# Shaping a nanobody against an archaeal GINS domain protein

The target was a GINS subunit domain-containing protein from Candidatus Woesearchaeota, possibly a single domain of it. The site was a largely helical surface where leucines and valines lay among charged side chains.

Target sequence: MTEDDIAKQMKGLIQKYSLPSFKDLDNEFEVGAVETPCSSLLSSVRNKMIERVGYFIKVLDDLLYRPDNSYANMHEVQGFSESERKSLFHLYKKLILLDRTSLELNLLLDEKQDADFIKRLFDVWQDVKPELLELVRKMKHVWENDETQDDTATYFT

Starting nanobody (VHH): QVQLQESGGGSVQPGGSLTLSCAASGYTDDIVIMGWFRQAPGKENEGVAAIGILMGATTYADSVKGRFTISRDNAKDTVYLRMNSLKPEDTAIYYCASKELFPRRVGEYDYWGQGTQVTVSS

Backbone model:
Amino acid sequence: MTEDDIAKQMKGLIQKYSLPSFKDLDNEFEVGAVETPCSSLLSSVRNKMIERVGYFIKVLDDLLYRPDNSYANMHEVQGFSESERKSLFHLYKKLILLDRTSLELNLLLDEKQDADFIKRLFDVWQDVKPELLELVRKMKHVWENDETQDDTATYFT
Amino acid sequence: QVQLQESGGGSVQPGGSLTLSCAASGYTDDIVIMGWFRQAPGKENEGVAAIGILMGATTYADSVKGRFTISRDNAKDTVYLRMNSLKPEDTAIYYCASKELFPRRVGEYDYWGQGTQVTVSS
Repeated sequence: MTEDDIAKQMKGLIQKYSLPSFKDLDNEFEVGAVETPCSSLLSSVRNKMIERVGYFIKVLDDLLYRPDNSYANMHEVQGFSESERKSLFHLYKKLILLDRTSLELNLLLDEKQDADFIKRLFDVWQDVKPELLELVRKMKHVWENDETQDDTATYFT
Repeated sequence: QVQLQESGGGSVQPGGSLTLSCAASGYTDDIVIMGWFRQAPGKENEGVAAIGILMGATTYADSVKGRFTISRDNAKDTVYLRMNSLKPEDTAIYYCASKELFPRRVGEYDYWGQGTQVTVSS
């Protein structure tokens, strides 16, 4: 199934439920890459969208709760204050709730509830994405400034 | 429920400075964004500046970039709008607003303060 095929099938549903445009959904969540059974298009779109949420759940889980998972995780977490880590826990909890709501919808198979969730997730993502970007920038900044401990080369000593 | 209380409004001459503050109280754990909106006489309400409560991401309206700065208290329950180089066009009622992760209406701020008047005139 091609991206054009998904866009055509979505057209009626977008109008019916006042969903975000296919262009906006595809730009944020790559919904054009969905492989679709005929009877579950909005469920497939929802599950594609939640993949992005799941990626950041993993990032936060590793950062907050896997202190010896890797050197990178341990090094990066040191760049966050206790207050910032508490704020990251609140974000983590809210992303988990989104994921578990999607899991519930996988069992209900209700097109209107899928549509309502797609609208809500898209809106929530516009609020959350700038905060996730700031998180990633801070993680990146930790590595950019890592060498402040030694201004002299140690190769000669 | 969240309650928002603005303070710091007043009158200044063009080129002057003011700092507005907004204290949030009640159940604030679900707030993800706090921001400032303004409404001048005869005009629609417009966004001025907003700050993400979790990581501090900021946005500004083009008309105030470089002149206004939004910030938050380390305690996360108070945000500030420092307004420098004020112009007569900045005269408006300024409202604090907060948005939760799951707003009552998609895309809308959930709670609003009563507003504080800022007047810039010679």

None of these binders was made or assayed; structures and binding effects alike were computed. Each mutant was compared with its parent, the best design up to that point. The nanobody's binding loops are called CDR1, CDR2 and CDR3.

## 1. Binder positions 52, 103 and 106

The first mutant had asparagine in place of Gly52 (CDR2), lysine in place of Pro103 and alanine in place of Val106 (both CDR3). On the target, the glycine had grazed Glu131, the proline backbone had hydrogen-bonded to Arg120, and the valine had rested against Arg120 and Asp123. Predicted affinity decreased sharply. No reliable pose emerged, though lysine may have been repelled by the target's Arg120.

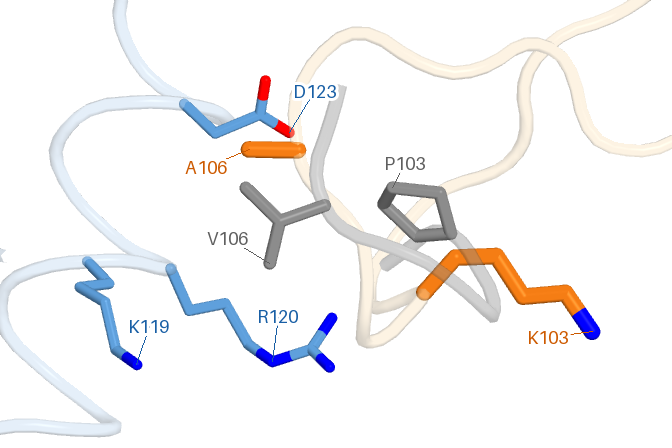
Ala106 and Lys103 laid onto the parent's pose near target Lys119, Arg120 and Asp123, with old side chains gray, new ones orange and target residues blue. These views use one predicted model apiece and draw its polar contacts as dashes; only those that persist from model to model count as bonds in the text.

## 2. Binder positions 30, 57 and 103

Alanine stood in place of Asp30 (CDR1), valine in place of Ala57 (CDR2) and phenylalanine in place of Pro103. The aspartate had formed a salt bridge with target Lys94, while Ala57 had lain against target Pro130 and Glu131. This mutant was far inferior by the score. It could not be placed with confidence, so the contacts offered no explanation.

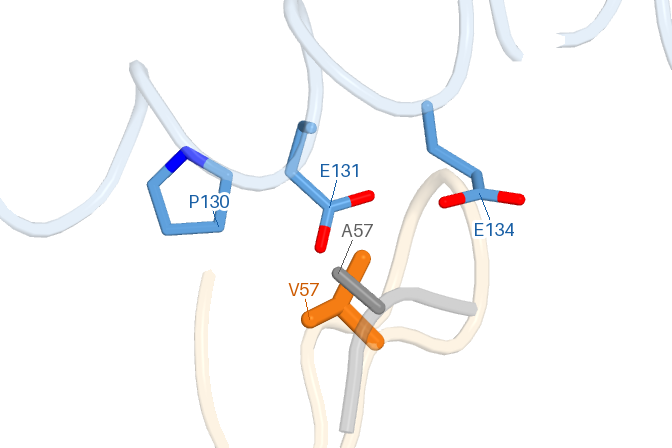
Valine in place of Ala57, with target Pro130, Glu131 and Glu134.

## 3. Binder positions 30 and 52

Glutamine in place of Asp30 removed the charge facing target Lys94, and valine in place of Gly52 added bulk near target Glu131. The pair was predicted to impair binding severely. The pose was uncertain; a lost salt bridge and crowding were both plausible causes.

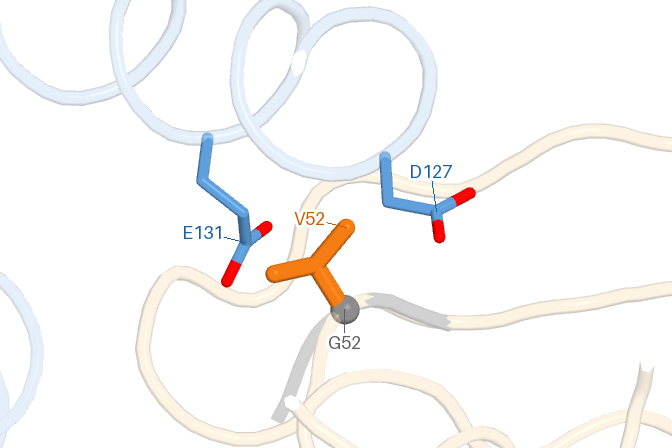
Valine in place of Gly52, laid onto the parent's pose near target Asp127 and Glu131.

## 4. Binder positions 54, 56 and 101

This mutant carried glycine in place of Leu54 and threonine in place of Gly56 in CDR2, with methionine in place of Leu101 in CDR3. Leu54 had touched target Ser87, His90 and Leu91, Gly56 had skimmed target Glu131, and Leu101 had met target Lys94 and Val124. The combination was expected to hurt greatly. With no dependable pose, no single replacement could be blamed.

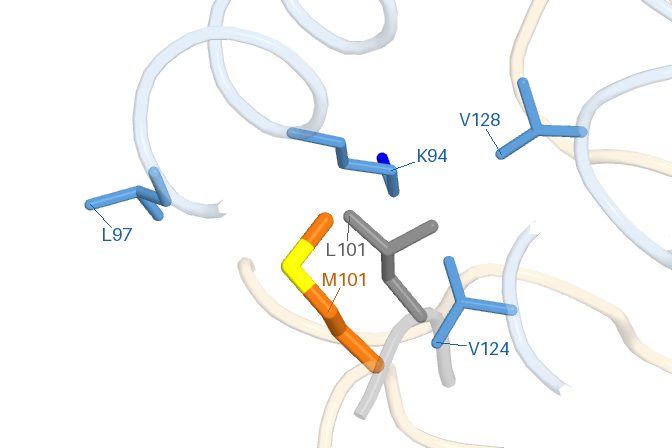
Methionine in place of Leu101, with target Lys94, Leu97, Val124 and Val128.

## 5. Binder position 57

Valine in place of Ala57 was now tried alone. The alanine had fitted against target Pro130 and Glu131, its backbone hydrogen-bonded to the latter. Predicted affinity decreased. No convincing pose was found, suggesting that a branched side chain was too bulky for so close an approach.

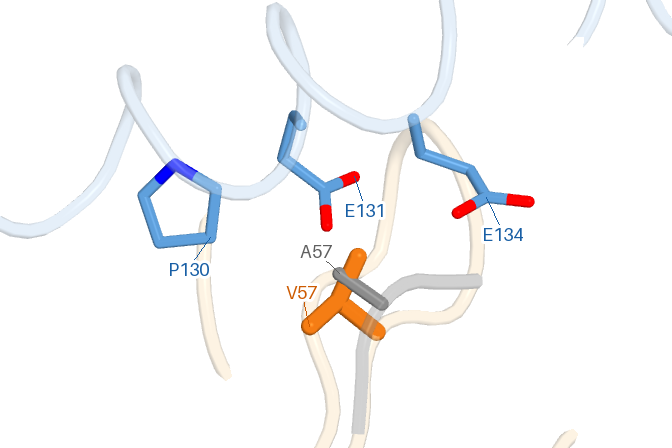
Valine in place of Ala57 beside target Pro130, Glu131 and Glu134.

## 6. Binder positions 54 and 106

Alanine went in place of Leu54, which had touched target Ser87, His90 and Leu91, and arginine in place of Val106, which had touched target Arg120 and Asp123. The mutant was superior by the score and became the parent.

Ala54 kept the contact with target Ser87 and a backbone hydrogen bond to target Glu131. Arg106 formed a salt bridge with target Asp123, despite lying against the like-charged target Lys119. Binder Asp29 reached target His90, and binder Asp30 paired with target Lys93. These gains apparently outweighed the loss of binder Lys99's salt bridge to target Asp123 and of the backbone hydrogen bonds from binder Pro103 and Gly107. Neither replacement could be credited alone.

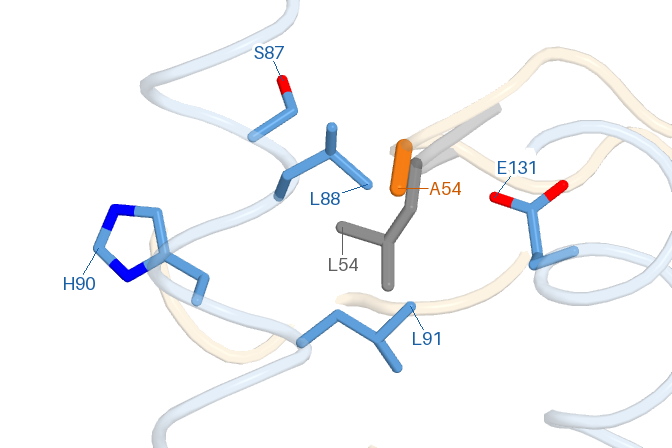
Alanine in place of Leu54, with target Ser87, His90, Leu91 and Glu131.

## 7. Binder position 32

In CDR1, phenylalanine was put in place of Val32, which had leaned on target Lys94. The replacement was predicted to improve binding and was carried forward. The ring reached target Leu91, Asp127, Val128 and Glu131, probably filling partly hydrophobic space that valine left open. Binder Leu101 also gained contact with target Val128, while binder Ile53 lost a backbone hydrogen bond to target Glu131.

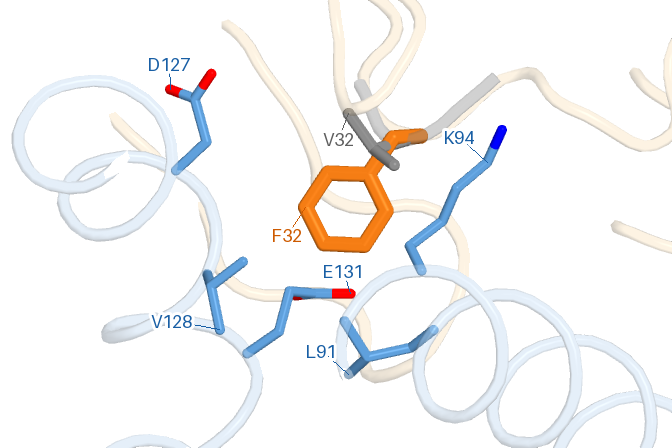
Phenylalanine in place of Val32, with target Leu91, Lys94, Asp127, Val128 and Glu131.

## 8. Binder positions 52, 57 and 102

Lysine in place of Gly52 came with aspartate in place of both Ala57 and Phe102. The glycine and alanine had bordered target Glu131, and the CDR3 phenylalanine had covered target Lys94, Leu97, Leu98 and Val124. Predicted affinity decreased steeply. The pose was unresolved, but aspartate would likely suit neither a neighboring glutamate nor a hydrophobic patch.

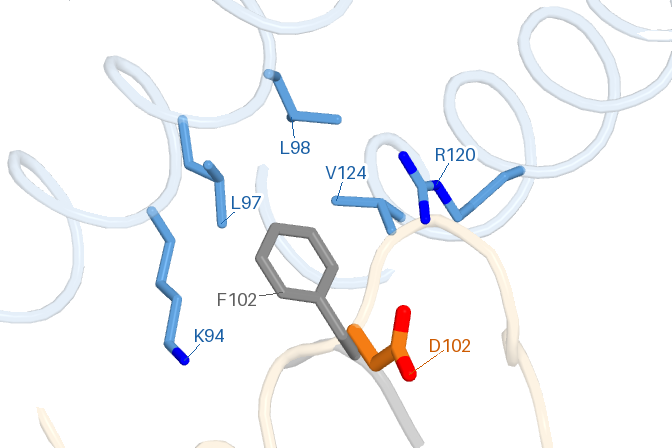
Aspartate in place of Phe102, laid onto the parent's pose near target Lys94, Leu97, Leu98 and Val124.

## 9. Binder positions 54 and 55

CDR2 received histidine in place of Ala54, next to target Ser87, and glutamate in place of Met55, which had nestled among target Phe80, Leu88, Glu131, Glu134, Leu135 and Lys138. By the score, the result was far inferior. No trustworthy pose remained, perhaps because a carboxylate was costly to bury among hydrophobic and acidic residues.

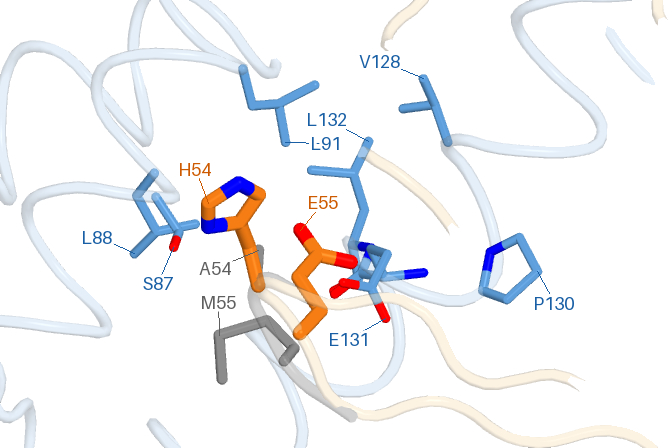
Glu55 and His54 laid onto the parent's pose near target Ser87, Leu88, Leu91 and Glu131.

## 10. Binder position 102

The sole replacement was arginine in place of Phe102, whose ring had spanned target Lys94, Leu97, Leu98 and Val124. It was expected to hurt binding. Arginine only brushed target Val124, which suggested that this patch preferred a nonpolar partner.

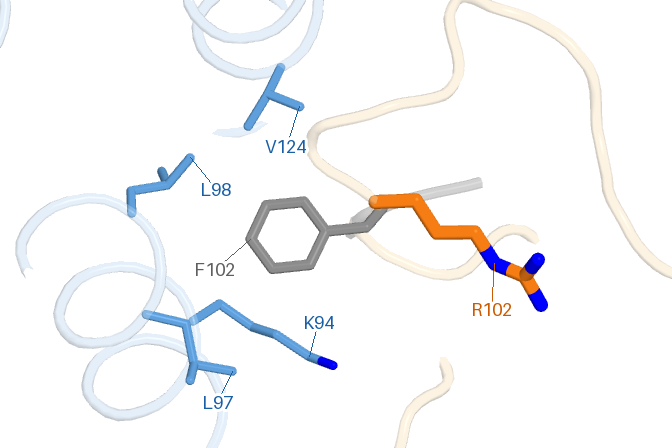
Arginine in place of Phe102, with target Lys94, Leu97, Leu98 and Val124.

## 11. Binder positions 29 and 55

Threonine stood in place of Asp29, the CDR1 neighbor of target His90, and asparagine in place of Met55, which had reached target Leu88 and Leu135. Together they were predicted to impair binding greatly. The complex could not be modelled reliably, but short, polar asparagine may have failed to supply methionine's hydrophobic contacts.

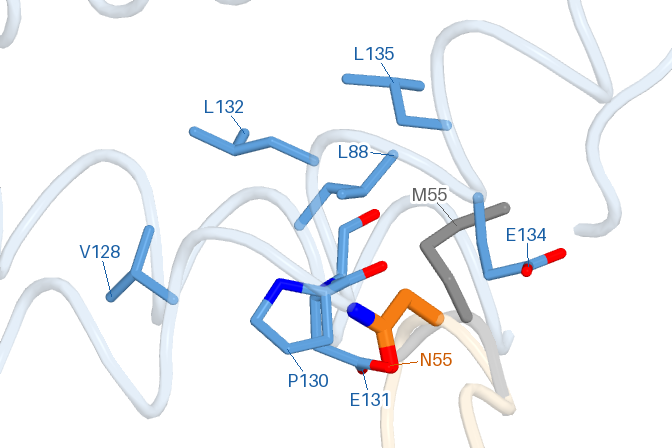
Asparagine in place of Met55, laid onto the parent's pose near target Leu88, Glu131, Glu134 and Leu135.

## 12. Binder position 32

Leucine was tried in place of Phe32, which had contacted target Leu91, Asp127, Val128 and Glu131. Predicted affinity was essentially unchanged, and the parent was retained. Leucine lay against target Lys94 and Val128. Binder Ile53 regained its hydrogen bond, binder Ala54 met target Leu91, and binder Leu101 exchanged target Val128 for Leu98. Such adjustments may have made up for the missing ring.

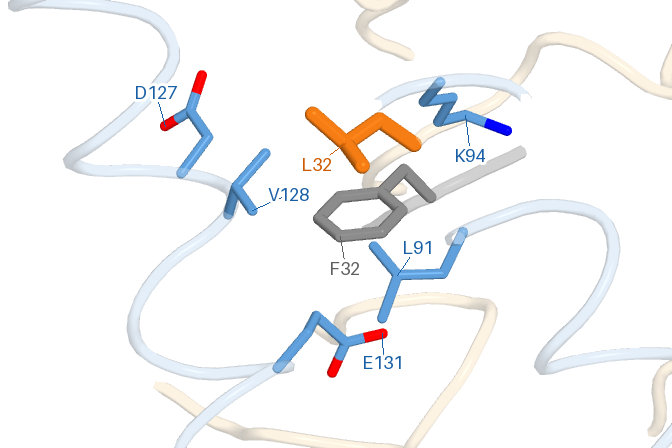
Leucine in place of Phe32, with target Leu91, Lys94, Asp127, Val128 and Glu131.

## 13. Binder positions 29, 52 and 102

This mutant had glutamate in place of Asp29, methionine in place of Gly52 and isoleucine in place of Phe102. The old residues had faced the target's His90, Glu131 and Leu97–Leu98 patch, respectively. It proved far inferior by the score and had no clear pose. Every mutant that enlarged Gly52 had fared badly, hinting at limited room, although that replacement never came alone.

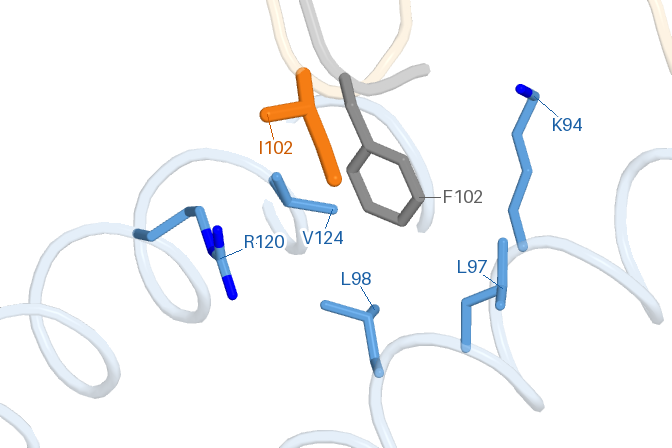
Isoleucine in place of Phe102, with target Lys94, Leu97, Leu98 and Val124.

## 14. Binder positions 53, 100 and 106

Methionine went in place of Ile53 (CDR2), aspartate in place of Glu100 (CDR3) and leucine in place of Arg106. The isoleucine had grazed target Ser87 and Glu131, the glutamate had lacked a lasting contact, and the arginine had paired with target Asp123. Predicted affinity increased, and all three replacements passed into the new parent.

Met53 and Asp100 remained peripheral, whereas Leu106 settled against target Lys119, Arg120 and Asp123. The backbone hydrogen bonds from binder Pro103 to target Arg120 and from binder Gly107 to target Asp123 returned, though binder Asp29 left target His90. Leucine may have helped seat CDR3 along the aliphatic parts of these charged side chains, but its effect was not isolated.

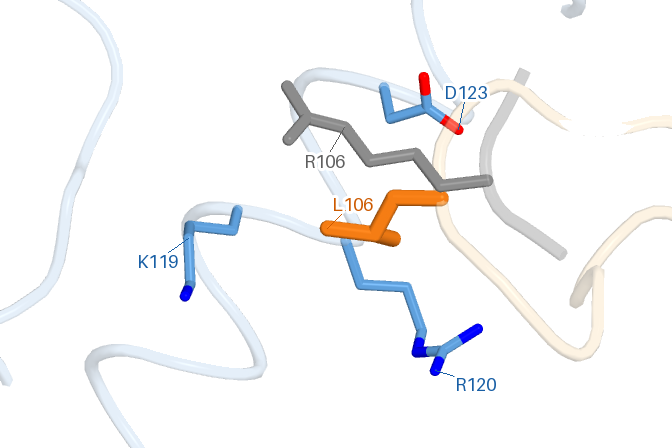
Leucine in place of Arg106, with target Lys119, Arg120 and Asp123.

## 15. Binder positions 32 and 102

Tyrosine in place of Phe32 accompanied glutamine in place of Phe102. The first ring had touched target Leu91, Lys94, Asp127, Val128 and Glu131, and the second target Leu97 and Leu98. The pair was expected to hurt. Tyr32 hydrogen-bonded to target Asp127 but lost target Leu91, Val128 and Glu131, and Gln102 kept only target Leu97. Lost hydrophobic contact probably outweighed the new hydrogen bonds, including that from the binder's Met53 backbone to target Glu131.

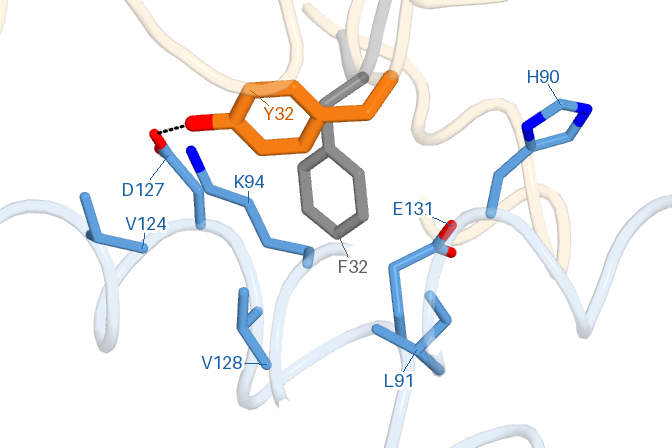
Tyrosine in place of Phe32, with target Leu91, Lys94, Asp127 and Val128.

## 16. Binder positions 32, 57 and 101

Valine returned in place of Phe32, with phenylalanine in place of Ala57 and asparagine in place of Leu101. The old residues' target contacts had included Val128, Pro130 and Val124, respectively. A large decrease in predicted affinity followed, and no credible pose was obtained. Earlier mutants suggested that both shrinking position 32 and enlarging position 57 contributed.

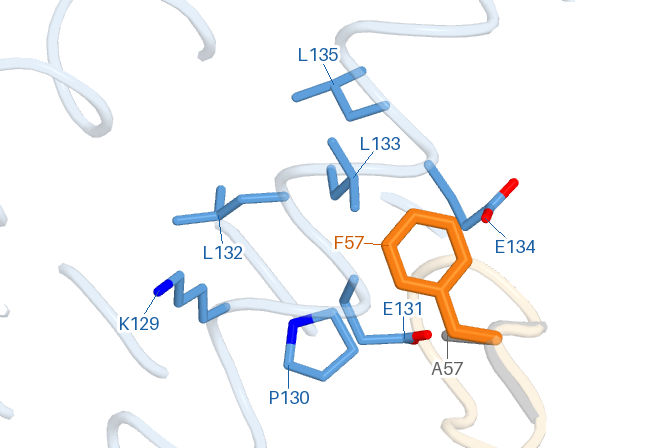
Phenylalanine in place of Ala57, laid onto the parent's pose near target Pro130, Glu131 and Glu134.

## 17. Binder positions 30, 106 and 107

Asparagine stood in place of Asp30, serine in place of Leu106 and alanine in place of Gly107. On the target, the aspartate had paired with Lys93 and Lys94, the leucine had touched Lys119, Arg120 and Asp123, and the glycine had hydrogen-bonded to Asp123. The mutant was inferior by the score. Ser106 touched target Arg120 and hydrogen-bonded to target Asp123, but Asn30 held no stable contact and Ala107 lost the backbone bond. These losses likely dominated.

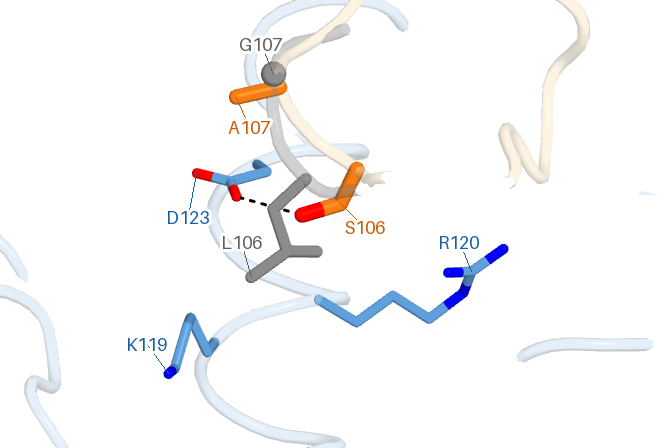
Serine in place of Leu106 and alanine in place of Gly107, with target Lys119, Arg120 and Asp123.

## 18. Binder positions 56 and 106

Valine was put in place of Gly56, whose backbone had hydrogen-bonded to target Glu131, and phenylalanine in place of Leu106, which had adjoined target Lys119, Arg120 and Asp123. The replacements were predicted to impair binding. Phe106 kept leucine's partners, whereas Val56 lost the hydrogen bond, making it the likelier, though unproven, cause.

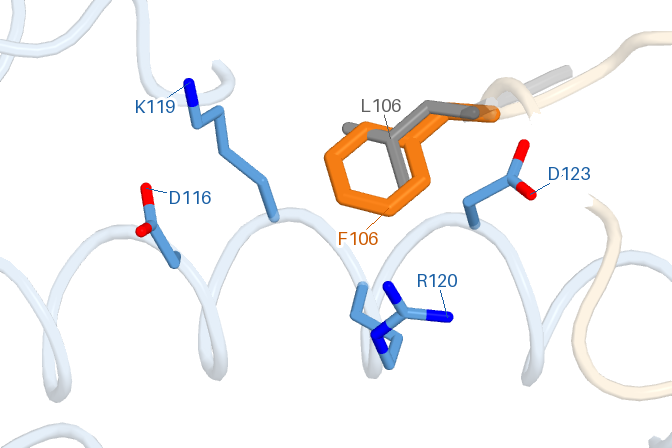
Phenylalanine in place of Leu106, with target Asp116, Lys119, Arg120 and Asp123.

## The final design and its lessons

The best design was mutant 14, which differed from the start by Phe32, Met53, Ala54, Asp100 and Leu106. It was far superior to the start by the score, and its interface was predicted with moderate confidence.

Final sequence: QVQLQESGGGSVQPGGSLTLSCAASGYTDDIFIMGWFRQAPGKENEGVAAIGMAMGATTYADSVKGRFTISRDNAKDTVYLRMNSLKPEDTAIYYCASKDLFPRRLGEYDYWGQGTQVTVSS

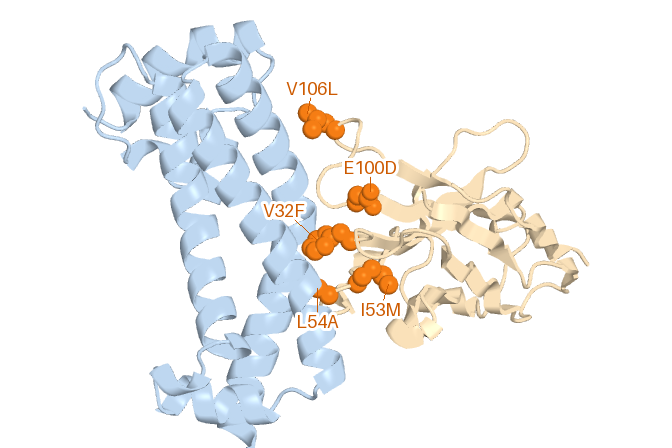
The final complex, with the target pale blue, the binder pale orange and side chains that differ from the start as orange spheres.

The predictions favored hydrophobic binder side chains on the target's nonpolar patches: phenylalanine or leucine at 32 by target Val128, Met55 by target Leu88 and Leu135, Leu101 by target Val124, and Phe102 over target Leu97 and Leu98. Leucine at 106 and alanine at 54 were favored too, though only in combination with other replacements. Binder Asp30 complemented target Lys93 and Lys94, and binder Lys99 complemented target Asp127.

They also favored small residues where the backbone approached the target's acids: binder Gly52, Gly56 and Ala57 around target Glu131, and binder Gly107 at target Asp123. The changes to avoid were added bulk at those positions and polar or charged groups at binder positions 55, 101 and 102. That evidence was firmest at 57 and 102, where single replacements were enough to decrease predicted affinity.